Interviewer: Two sequences open this conversation. The target is a cystatin domain-containing protein from Rhododendron: MQGFDVGDIPGYVFVPVRPFVLYCRESLERIEGYAKFALDDYNKRNNTTYQIVKALKANVDVRTYYITFQVKDMAGSGSGSPTLNFQAKVETFQGQETVLFVAPEP
Interviewer: The binder is an antibody Fv, with a heavy chain (HC) and a light chain (LC): VH: QVQLQESGPGLVKPSQTLSLTCTVSAYSIGKYDVWNWIRQHPGKGLEWIGYILGSGSTYYNPSLKSRVTISRDTSKNQFSLKLSSVTAADTAVYYCARHDEPVETLSWGQGTTLTVSS VL: DIQMTQSPSSLSASVGDRVTITCRASQNIYNILAWYQQKPGKVPKPLIYSASSLASGVPSRFSGSGSGTDFTLTISSLQPEDVATYFCHQGYSDTRTFGAGTKLELK

Computed backbone of the complex, before any changes:
């Protein structure tokens, strides 16, 4: 739960976890990539078929990304499938990703 | 430590296509890594040309977009710049650079001087 | 595009002086700002990342401050080896932009 909700941070205040901005294409491609990596891990472990719809927000602490994202359950899928939010914690090191946590948002 | 080295012809005639290659060593080009081309005109500031991600996605400076192509060859661990229809105004030192996440700075190559002259 | 307005364009200072260079972004870039030092004939060298964090190997006389749109690079006590051109750079938007630079010289 920690790291997912940091709020607005004034520029004169130093904090260890900060918003990771999703306004440009490279940052969005990165964050949705990490979210999909985590979701694939969740689907495998839980025998589920969620697909990412979009990233909603992200925060970062050095090399650790805290990602909130919307998914859709493809089991019995159709145009009316409901969406829900997931949270994932993904660590990166030297081009390698590790899923530290992934679950539906409480 | 990632190491970057630019290579290119040094001299190009007006109206030709400038072609530069950046060779990356001590690091394999990753899917989400951001690889930039930047230039500096004689006695002037820095101008960002564009970037390519390891995935192949590109974005270019709008002022240069019609003349720029950035590509990568992951099997050679390289990325390249082509700038078409060059003029004397394209004379500059050209740098390749990696965007270092999460530090948010650039790791720069050594730069290569490109002169456009008759 | 996000414009980075850097001032002054040049300055002269004496060894030991406190030097302040500013950079203003045309819109909020949070703290996604870096400062670079470039000596003649050399590649730019990172000084500050994330607006206020020192890059590796940078002397503690360098500091950065600010967020949002207004940013400052400070040299607390100028040394002869600090003669260089200084650039700010925003990495927030797709189109990266640099400040025009500040040329720092000794009196």
């Amino acid at each position: 739960m920690q790291g997912f909700d940091v709020g607005d941070i004034p520029g004169y205040v130093f904090v260890p976890v900060r918003p990771f901005v999703l306004y440009c294409r490279e940052s969005l491609e990165r964050i949705e990539g990490y979210a999909k990596f985590a979701l694939d891990d969740y689907n495998k472990r839980n025998n589920t078929t969620y697909q990412i719809v979009k990233a909603l927000k992200a925060n970062v602490d050095v090399r650790t990304y805290y990602i909130t994202f919307q998914v859709k359950d493809m089991a019995g899928s159709g145009s009316g499938s409901p969406t829900l939010n997931f949270q994932a914690k993904v660590e990166t090191f030297q081009g390698q990703e590790t899923v530290l946590f992934v679950a539906p948002e409480p | 430590q990632v190491q970057l080295q630019e290579s290119g012809p040094g001299l190009v005639k007006p109206s030709q296509t400038l072609s530069l290659t950046c060779t990356v060593s001590a690091y394999s080009i990753g899917k989400y890594d951001v690889w930039n081309w930047i230039r500096q005109h004689p006695g002037k500031g820095l101008e960002w040309i564009g970037y390519i991600l390891g995935s192949g996605s590109t974005y270019y400076n709008p002022s240069l977009k019609s003349r720029v192509t950035i590509s990568r060859d992951t099997s050679k661990n390289q990325f390249s710049l082509k700038l078409s229809s060059v003029t004397a105004a394209d004379t500059a030192v050209y740098y390749c650079a990696r965007h270092d996440e999460p530090v948010e700075t650039l790791s720069w190559g050594q730069g290569t001087t490109l002169t456009v002259s008759s | 595009d996000i414009q980075m307005t850097q001032s002054p364009s040049s300055l002269s200072a004496s060894v030991g002086d406190r030097v302040t260079i500013t950079c203003r972004a045309s819109q909020n870039i949070y703290n996604i700002l870096a400062w670079y030092q470039q000596k003649p004939g050399k590649v730019p060298k990172p000084l500050i990342y994330s607006a206020s964090s020192l890059a590796s190997g940078v002397p503690s006389r360098f500091s950065g401050s600010g967020s949002g749109t207004d940013f400052t690079l400070t040299i607390s006590s100028l040394q002869p080896e600090d003669v260089a051109t200084y650039f700010c750079h925003q990495g927030y938007s797709d189109t990266r932009t640099f400040g025009a630079g500040t040329k720092l010289e000794l009196k």

Interviewer: Where on the target does the starting design sit?

Designer: Mostly on a helix, at target residues Arg25, Glu26, Glu29, Arg30, Gly33 and Tyr34, plus neighboring loop residues such as Phe20, Val21, Tyr23 and Cys24. The surface mixes charged side chains with aromatic ones. HC loops cover most of the helix, while LC loops hold the Val21 to Glu26 end. Binder residues carry an HC or LC label, and numbering runs sequentially along each chain.

Interviewer: How firm is all this?

Designer: Structures and effects on binding alike are computed estimates, and no experiment has tested them yet.

Interviewer: The first trial pairs HC Tyr51Ile with HC Tyr59Trp, both in CDR-H2. How does it fare against the starting design, our first baseline?

Designer: It is predicted to be neutral, so the baseline stays. Ile51 still packs against target Glu26, as Tyr51 did. Trp59 keeps Tyr59's contact with target Arg25 and adds Glu26. Elsewhere, HC Tyr32 loses its contact with Glu29 and its backbone hydrogen bond to Arg30, while HC Glu101 gains a hydrogen bond to Tyr34. Gains and losses may roughly cancel.

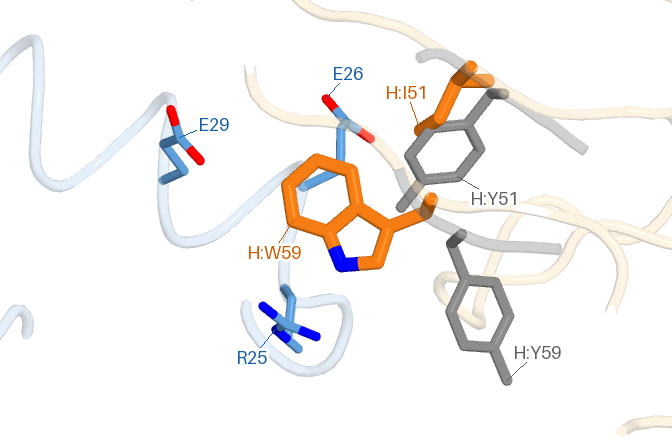
HC Tyr59Trp and HC Tyr51Ile, with old side chains in gray, new ones in orange, and target residues Arg25, Glu26 and Glu29 in blue. Only one of the repeated predictions is pictured each time, with dashes for its possible hydrogen bonds; the discussion ignores those that don't recur across predictions.

Interviewer: Next come HC Tyr59Lys in CDR-H2 and HC Pro102Arg in CDR-H3.

Designer: This pair is predicted to bind worse, and the baseline is unchanged. Tyr59 packs on target Arg25, and Pro102 on Val62 and Arg63. The model can't place either new side chain reliably. Both substitutions bring positive charge towards a target arginine, so repulsion may contribute.

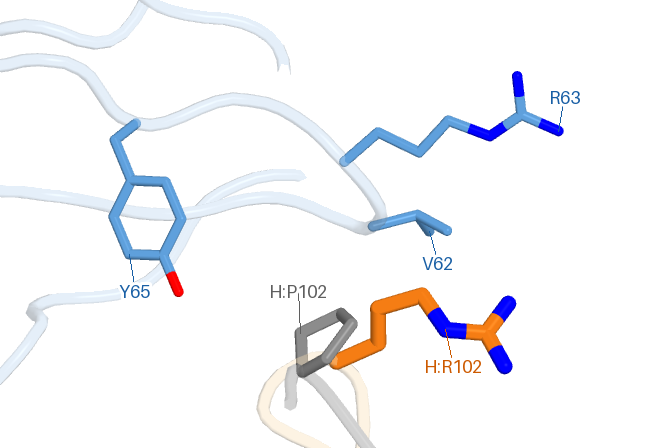
HC Pro102Arg near target residues Val62, Arg63 and Tyr65.

Interviewer: The following trial joins HC Thr58Trp, in CDR-H2, to LC Asp94Phe, in CDR-L3.

Designer: It is less likely to bind, by the model, so we keep the baseline. Thr58 has no steady contact to lose. Asp94 has plenty: it packs on target Cys24 and Arg25, forms a salt bridge with Arg25, and hydrogen-bonds to that residue's backbone. Neither replacement settles into a dependable position. Phenylalanine has no charge to offer Arg25, which may be part of the problem.

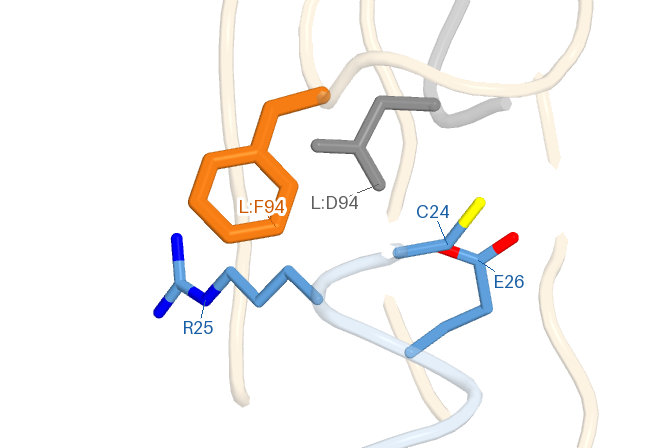
LC Asp94Phe near target residues Cys24, Arg25 and Glu26.

Interviewer: Then HC Leu53Phe, in CDR-H2, is combined with HC Glu101Trp, in CDR-H3.

Designer: That combination is expected to enhance affinity, and it becomes the baseline. Phe53 keeps Leu53's contacts with target Glu26 and Glu29 and adds Arg30. Glu101 sits close to the like-charged Glu26; Trp101 packs on Phe20, Glu26, Ser27 and Arg30. The pose shifts too, costing HC Ser55 its hydrogen bond to Glu29. The broader aromatic contact may help, but the trial can't divide the credit.

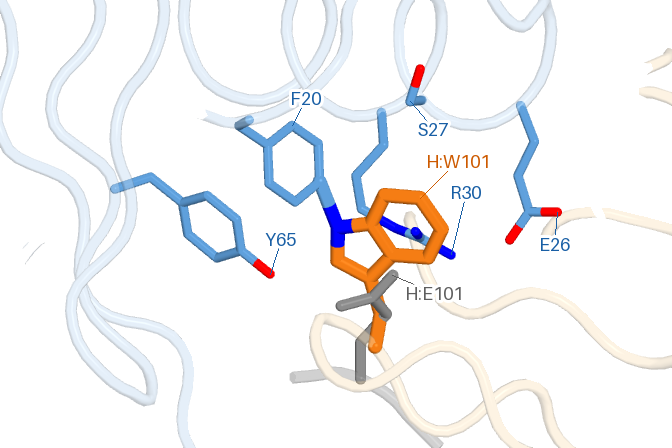
HC Glu101Trp near target residues Phe20, Glu26, Ser27, Arg30 and Tyr65.

Interviewer: On that new baseline, three substitutions arrive together: HC Asp33Thr in CDR-H1, HC Trp101Tyr in CDR-H3 and LC Tyr92Asp in CDR-L3.

Designer: They are predicted to weaken binding greatly, so the baseline holds. Trp101 has the most to lose, with its contacts on target Phe20, Glu26, Ser27 and Arg30. Asp33 only brushes Arg30 and Gly95, and LC Tyr92 only grazes Tyr23 and Cys24. None of the new side chains is placed with confidence, so the contacts don't show which one does the damage.

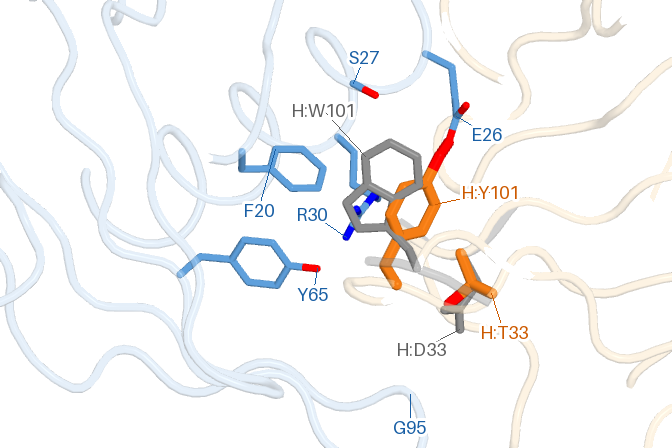
HC Trp101Tyr and HC Asp33Thr near target residues Phe20, Glu26, Ser27, Arg30, Tyr65 and Gly95.

Interviewer: What about HC Tyr51Ala with HC Ser55Leu, both in CDR-H2?

Designer: Strongly deleterious, the model predicts; the baseline remains. Tyr51 packs on target Glu26, whereas Ser55 touches Glu29 only lightly. The modeled positions of Ala51 and Leu55 are unreliable. Alanine is much smaller than tyrosine, or than the isoleucine tolerated in the first trial, so lost bulk at 51 is a plausible factor. Leu55 could matter as well.

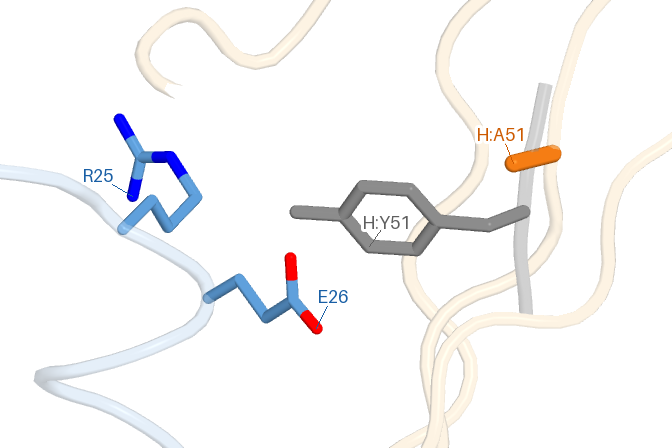
HC Tyr51Ala near target residues Arg25 and Glu26.

Interviewer: Another triple: HC Phe53Ile in CDR-H2, with LC Gly91Pro and LC Asp94Tyr in CDR-L3.

Designer: Affinity is expected to be sharply reduced, and the baseline stands. Phe53 covers target Glu26, Glu29 and Arg30, while Asp94 holds Arg25 through a salt bridge and a hydrogen bond to its backbone. Gly91 merely grazes Cys24. With no trustworthy placement for the replacements, blame can't be assigned, though Tyr94, like Phe94 earlier, lacks the negative charge that suits Arg25.

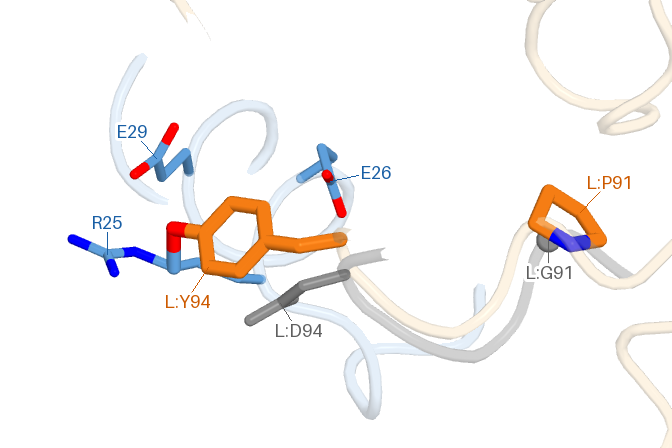
LC Asp94Tyr and LC Gly91Pro near target residues Arg25, Glu26 and Glu29.

Interviewer: Now HC Ser28Thr in CDR-H1, HC Trp101Pro in CDR-H3 and LC Tyr30Glu in CDR-L1.

Designer: This trio is predicted to bind better and takes over as the baseline. The contacts don't explain why. Pro101 keeps only target Arg30 from Trp101's set. Thr28 brushes Gln94 and Gly95 just as Ser28 did, and LC Glu30 makes a slight contact with Val21 where Tyr30 had none that lasted. LC Ile32 even loses its packing on Val21.

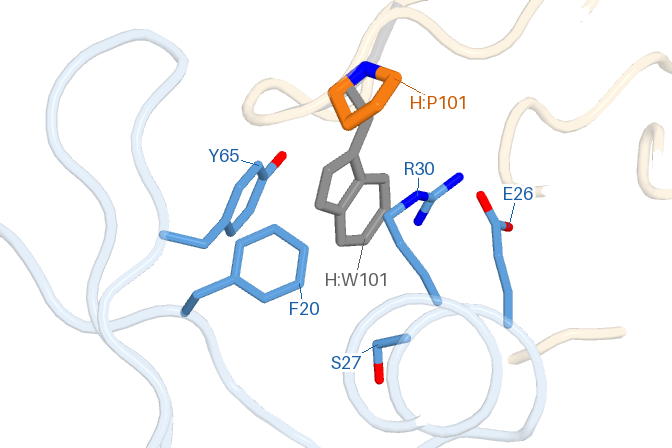
HC Trp101Pro near target residues Phe20, Glu26, Ser27, Arg30 and Tyr65.

Interviewer: With proline now at HC 101, the next trial has HC Tyr59Phe, in CDR-H2, and HC Pro101Asp, in CDR-H3.

Designer: It is predicted to be deleterious, leaving the baseline in place, although the contacts look richer. Phe59 still packs on target Arg25. Asp101 adds a salt bridge with Arg30 and a hydrogen bond to Tyr65, and HC Tyr51 gains one to the backbone of Glu26. Nothing in that list accounts for the result.

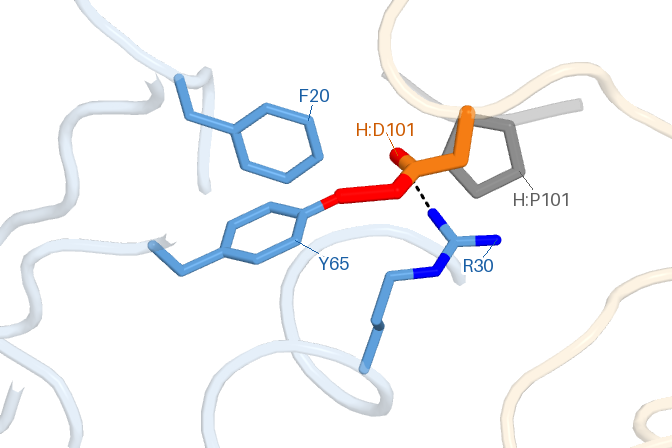
HC Pro101Asp near target residues Phe20, Arg30 and Tyr65.

Interviewer: HC Ser57Pro, in CDR-H2, meets LC Tyr92Leu, in CDR-L3. The verdict?

Designer: Weaker binding is predicted, and the baseline is kept. Ser57 hydrogen-bonds to target Glu29; Pro57 just skims Arg25 and Glu29. Leu92 still packs on Tyr23, as Tyr92 does. Proline's side chain can't form a hydrogen bond, so that lost polar contact may matter, but the leucine isn't cleared.

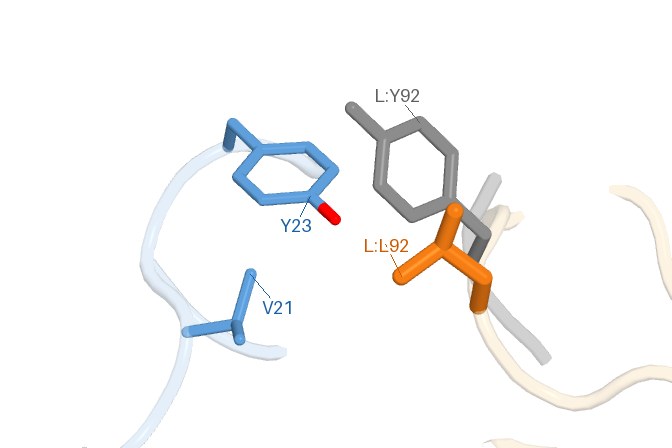
LC Tyr92Leu near target residues Val21 and Tyr23.

Interviewer: Glutamine then appears twice, as HC Tyr32Gln in CDR-H1 and LC Asp94Gln in CDR-L3.

Designer: The pair is much less likely to bind, by the model, so the baseline persists. Gln32 retains the backbone hydrogen bond to target Arg30 and the packing on Gly33 and Tyr34, but loses side-chain contact with Arg30 and Glu97. Gln94 still packs on Arg25 without the hydrogen bond to its backbone. Losing an aromatic ring at one site and a negative charge at the other may both hurt.

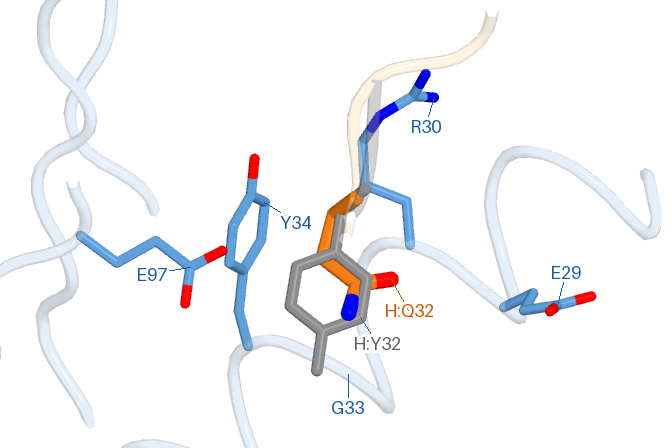
HC Tyr32Gln near target residues Glu29, Arg30, Gly33, Tyr34 and Glu97.

Interviewer: And arginine at two tyrosine sites, HC Tyr32Arg in CDR-H1 and HC Tyr59Arg in CDR-H2?

Designer: Binding is predicted to be far worse, with no change of baseline. Tyr32 packs on target Arg30, Gly33, Tyr34 and Glu97, and Tyr59 on Arg25. The model is unsure where either arginine goes. Each adds positive charge near a target arginine, so repulsion is a reasonable suspect.

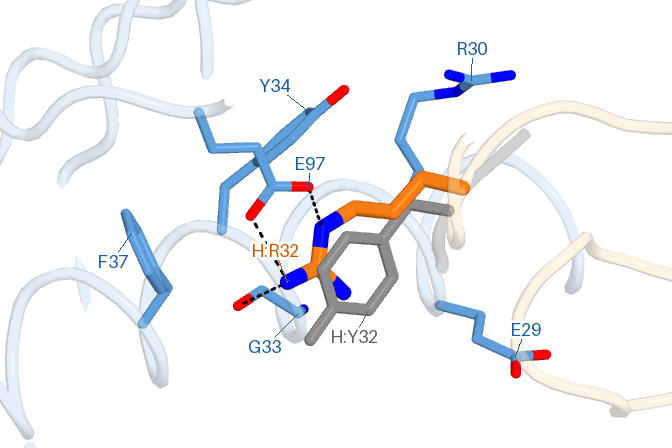
HC Tyr32Arg near target residues Glu29, Arg30, Gly33, Tyr34, Phe37 and Glu97.

Interviewer: The next pair is HC Tyr27Arg, in CDR-H1, and LC Ser93Asn, in CDR-L3.

Designer: The model sees next to no difference, and the baseline stays put. Tyr27 packs on target Gln94 and Gly95 and hydrogen-bonds to the backbone of Gly95; Arg27 keeps only Gln94. LC Asn93 grazes Cys24, as Ser93 did. HC Tyr51 gains a hydrogen bond to the backbone of Glu26, which may offset the loss.

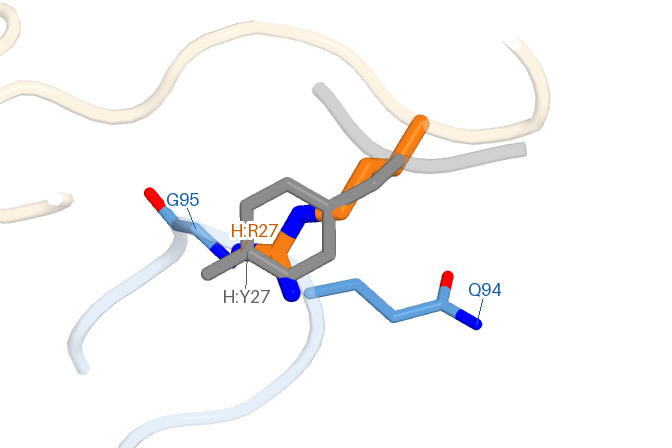
HC Tyr27Arg near target residues Gln94 and Gly95.

Interviewer: HC Phe53Leu in CDR-H2 now joins LC Glu30Phe in CDR-L1 and LC Tyr92Asp in CDR-L3.

Designer: A large loss of affinity is expected, and the baseline survives. Phe53 packs on target Glu26, Glu29 and Arg30, LC Tyr92 packs on Tyr23, and LC Glu30 scarcely reaches Val21. All three new side chains are poorly resolved in the model. Leucine is smaller than phenylalanine and not aromatic, and Asp92 gives up a ring beside Tyr23; either could contribute.

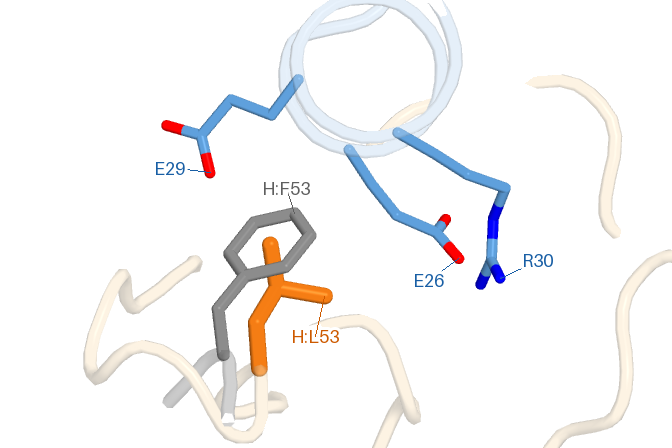
HC Phe53Leu near target residues Glu26, Glu29 and Arg30.

Interviewer: How does HC Leu106Phe, in CDR-H3, do alongside LC Ile32Arg, in CDR-L1?

Designer: Together they are predicted to strengthen binding, and they set a new baseline. LC Arg32 keeps Ile32's packing on target Tyr23 and adds a hydrogen bond to it, a polar contact isoleucine can't make. HC position 106 has no steady target contact before or after. HC Tyr51 gains a hydrogen bond to the backbone of Glu26, while HC Tyr32 loses its backbone bond to Arg30. Arg32 is the likelier contributor, though it isn't isolated.

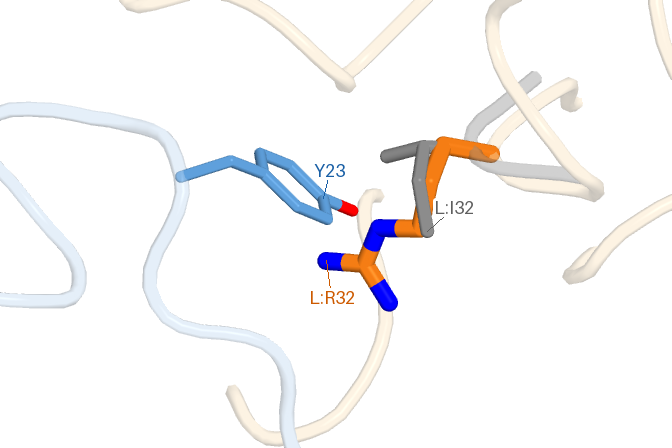
LC Ile32Arg near target residue Tyr23.

Interviewer: From there, HC Ser55Thr in CDR-H2 is tried with HC His99Lys and HC Thr105Leu in CDR-H3.

Designer: The model predicts poorer binding, so the baseline is retained. His99 packs on target Glu26 and hydrogen-bonds to it; Lys99 swaps both for a salt bridge. Thr55 touches Glu29 as lightly as Ser55, and position 105 has no lasting contact either way. The added charge pairing apparently doesn't compensate, but the cause stays uncertain.

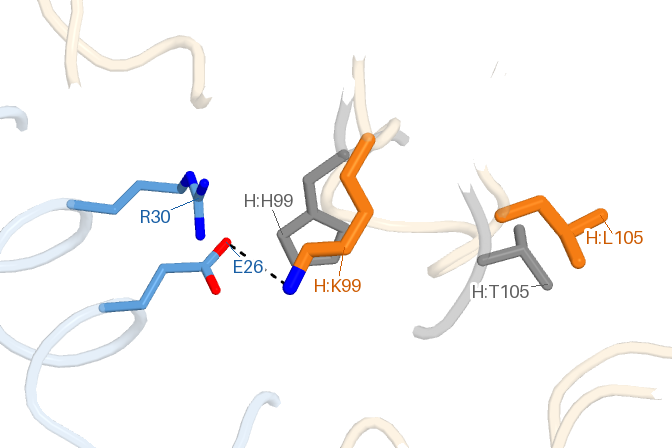
HC His99Lys and HC Thr105Leu near target residues Glu26 and Arg30.

Interviewer: With every trial told, which design is best?

Designer: The one carrying HC Leu106Phe and LC Ile32Arg on top of the earlier gains. It is predicted to bind far better than the starting design, from which it differs by HC Ser28Thr, Leu53Phe, Glu101Pro and Leu106Phe, and LC Tyr30Glu and Ile32Arg. Its sequences are: VH: QVQLQESGPGLVKPSQTLSLTCTVSAYTIGKYDVWNWIRQHPGKGLEWIGYIFGSGSTYYNPSLKSRVTISRDTSKNQFSLKLSSVTAADTAVYYCARHDPPVETFSWGQGTTLTVSS VL: DIQMTQSPSSLSASVGDRVTITCRASQNIENRLAWYQQKPGKVPKPLIYSASSLASGVPSRFSGSGSGTDFTLTISSLQPEDVATYFCHQGYSDTRTFGAGTKLELK

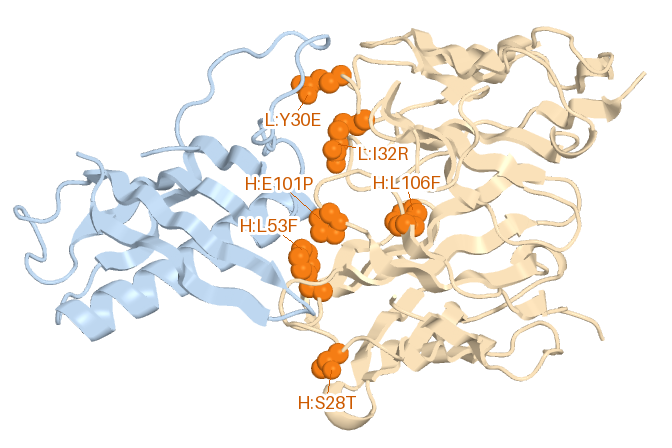
The whole final complex, with the target in pale blue, the binder in pale orange, and side chains that differ from the start as orange spheres.

Interviewer: So what does this target want from a binder?

Designer: The predictions favor aromatic side chains over the helix. HC Tyr32 and Phe53 carry much of that contact, and every replacement tried at either, from these baselines, falls in a much weaker combination. HC 59 favors an aromatic too: tryptophan is tolerated, lysine and arginine are not favored, and phenylalanine sits in a losing pair. HC 51 seems to need bulk, since isoleucine passes where alanine falls in a poor pair.

Interviewer: And the polar positions?

Designer: LC 94 favors aspartate facing target Arg25; phenylalanine, tyrosine and glutamine all appear in losing trials. LC Arg32 and Tyr92 suit target Tyr23, HC Ser57 suits Glu29, and HC His99 suits Glu26. LC Arg96 forms a salt bridge with Glu26, but no trial tests it. At HC 101, proline is in the best design for reasons the contacts don't reveal.

Interviewer: What should a designer avoid?

Designer: Extra positive charge beside target Arg25 and Arg30, small or non-aromatic side chains at HC 32 and 53, and loss of the negative charge at LC 94. Nor should a new salt bridge be trusted by itself: two appear in trials predicted to bind worse. Most substitutions came in groups, so these remain leanings, not proofs.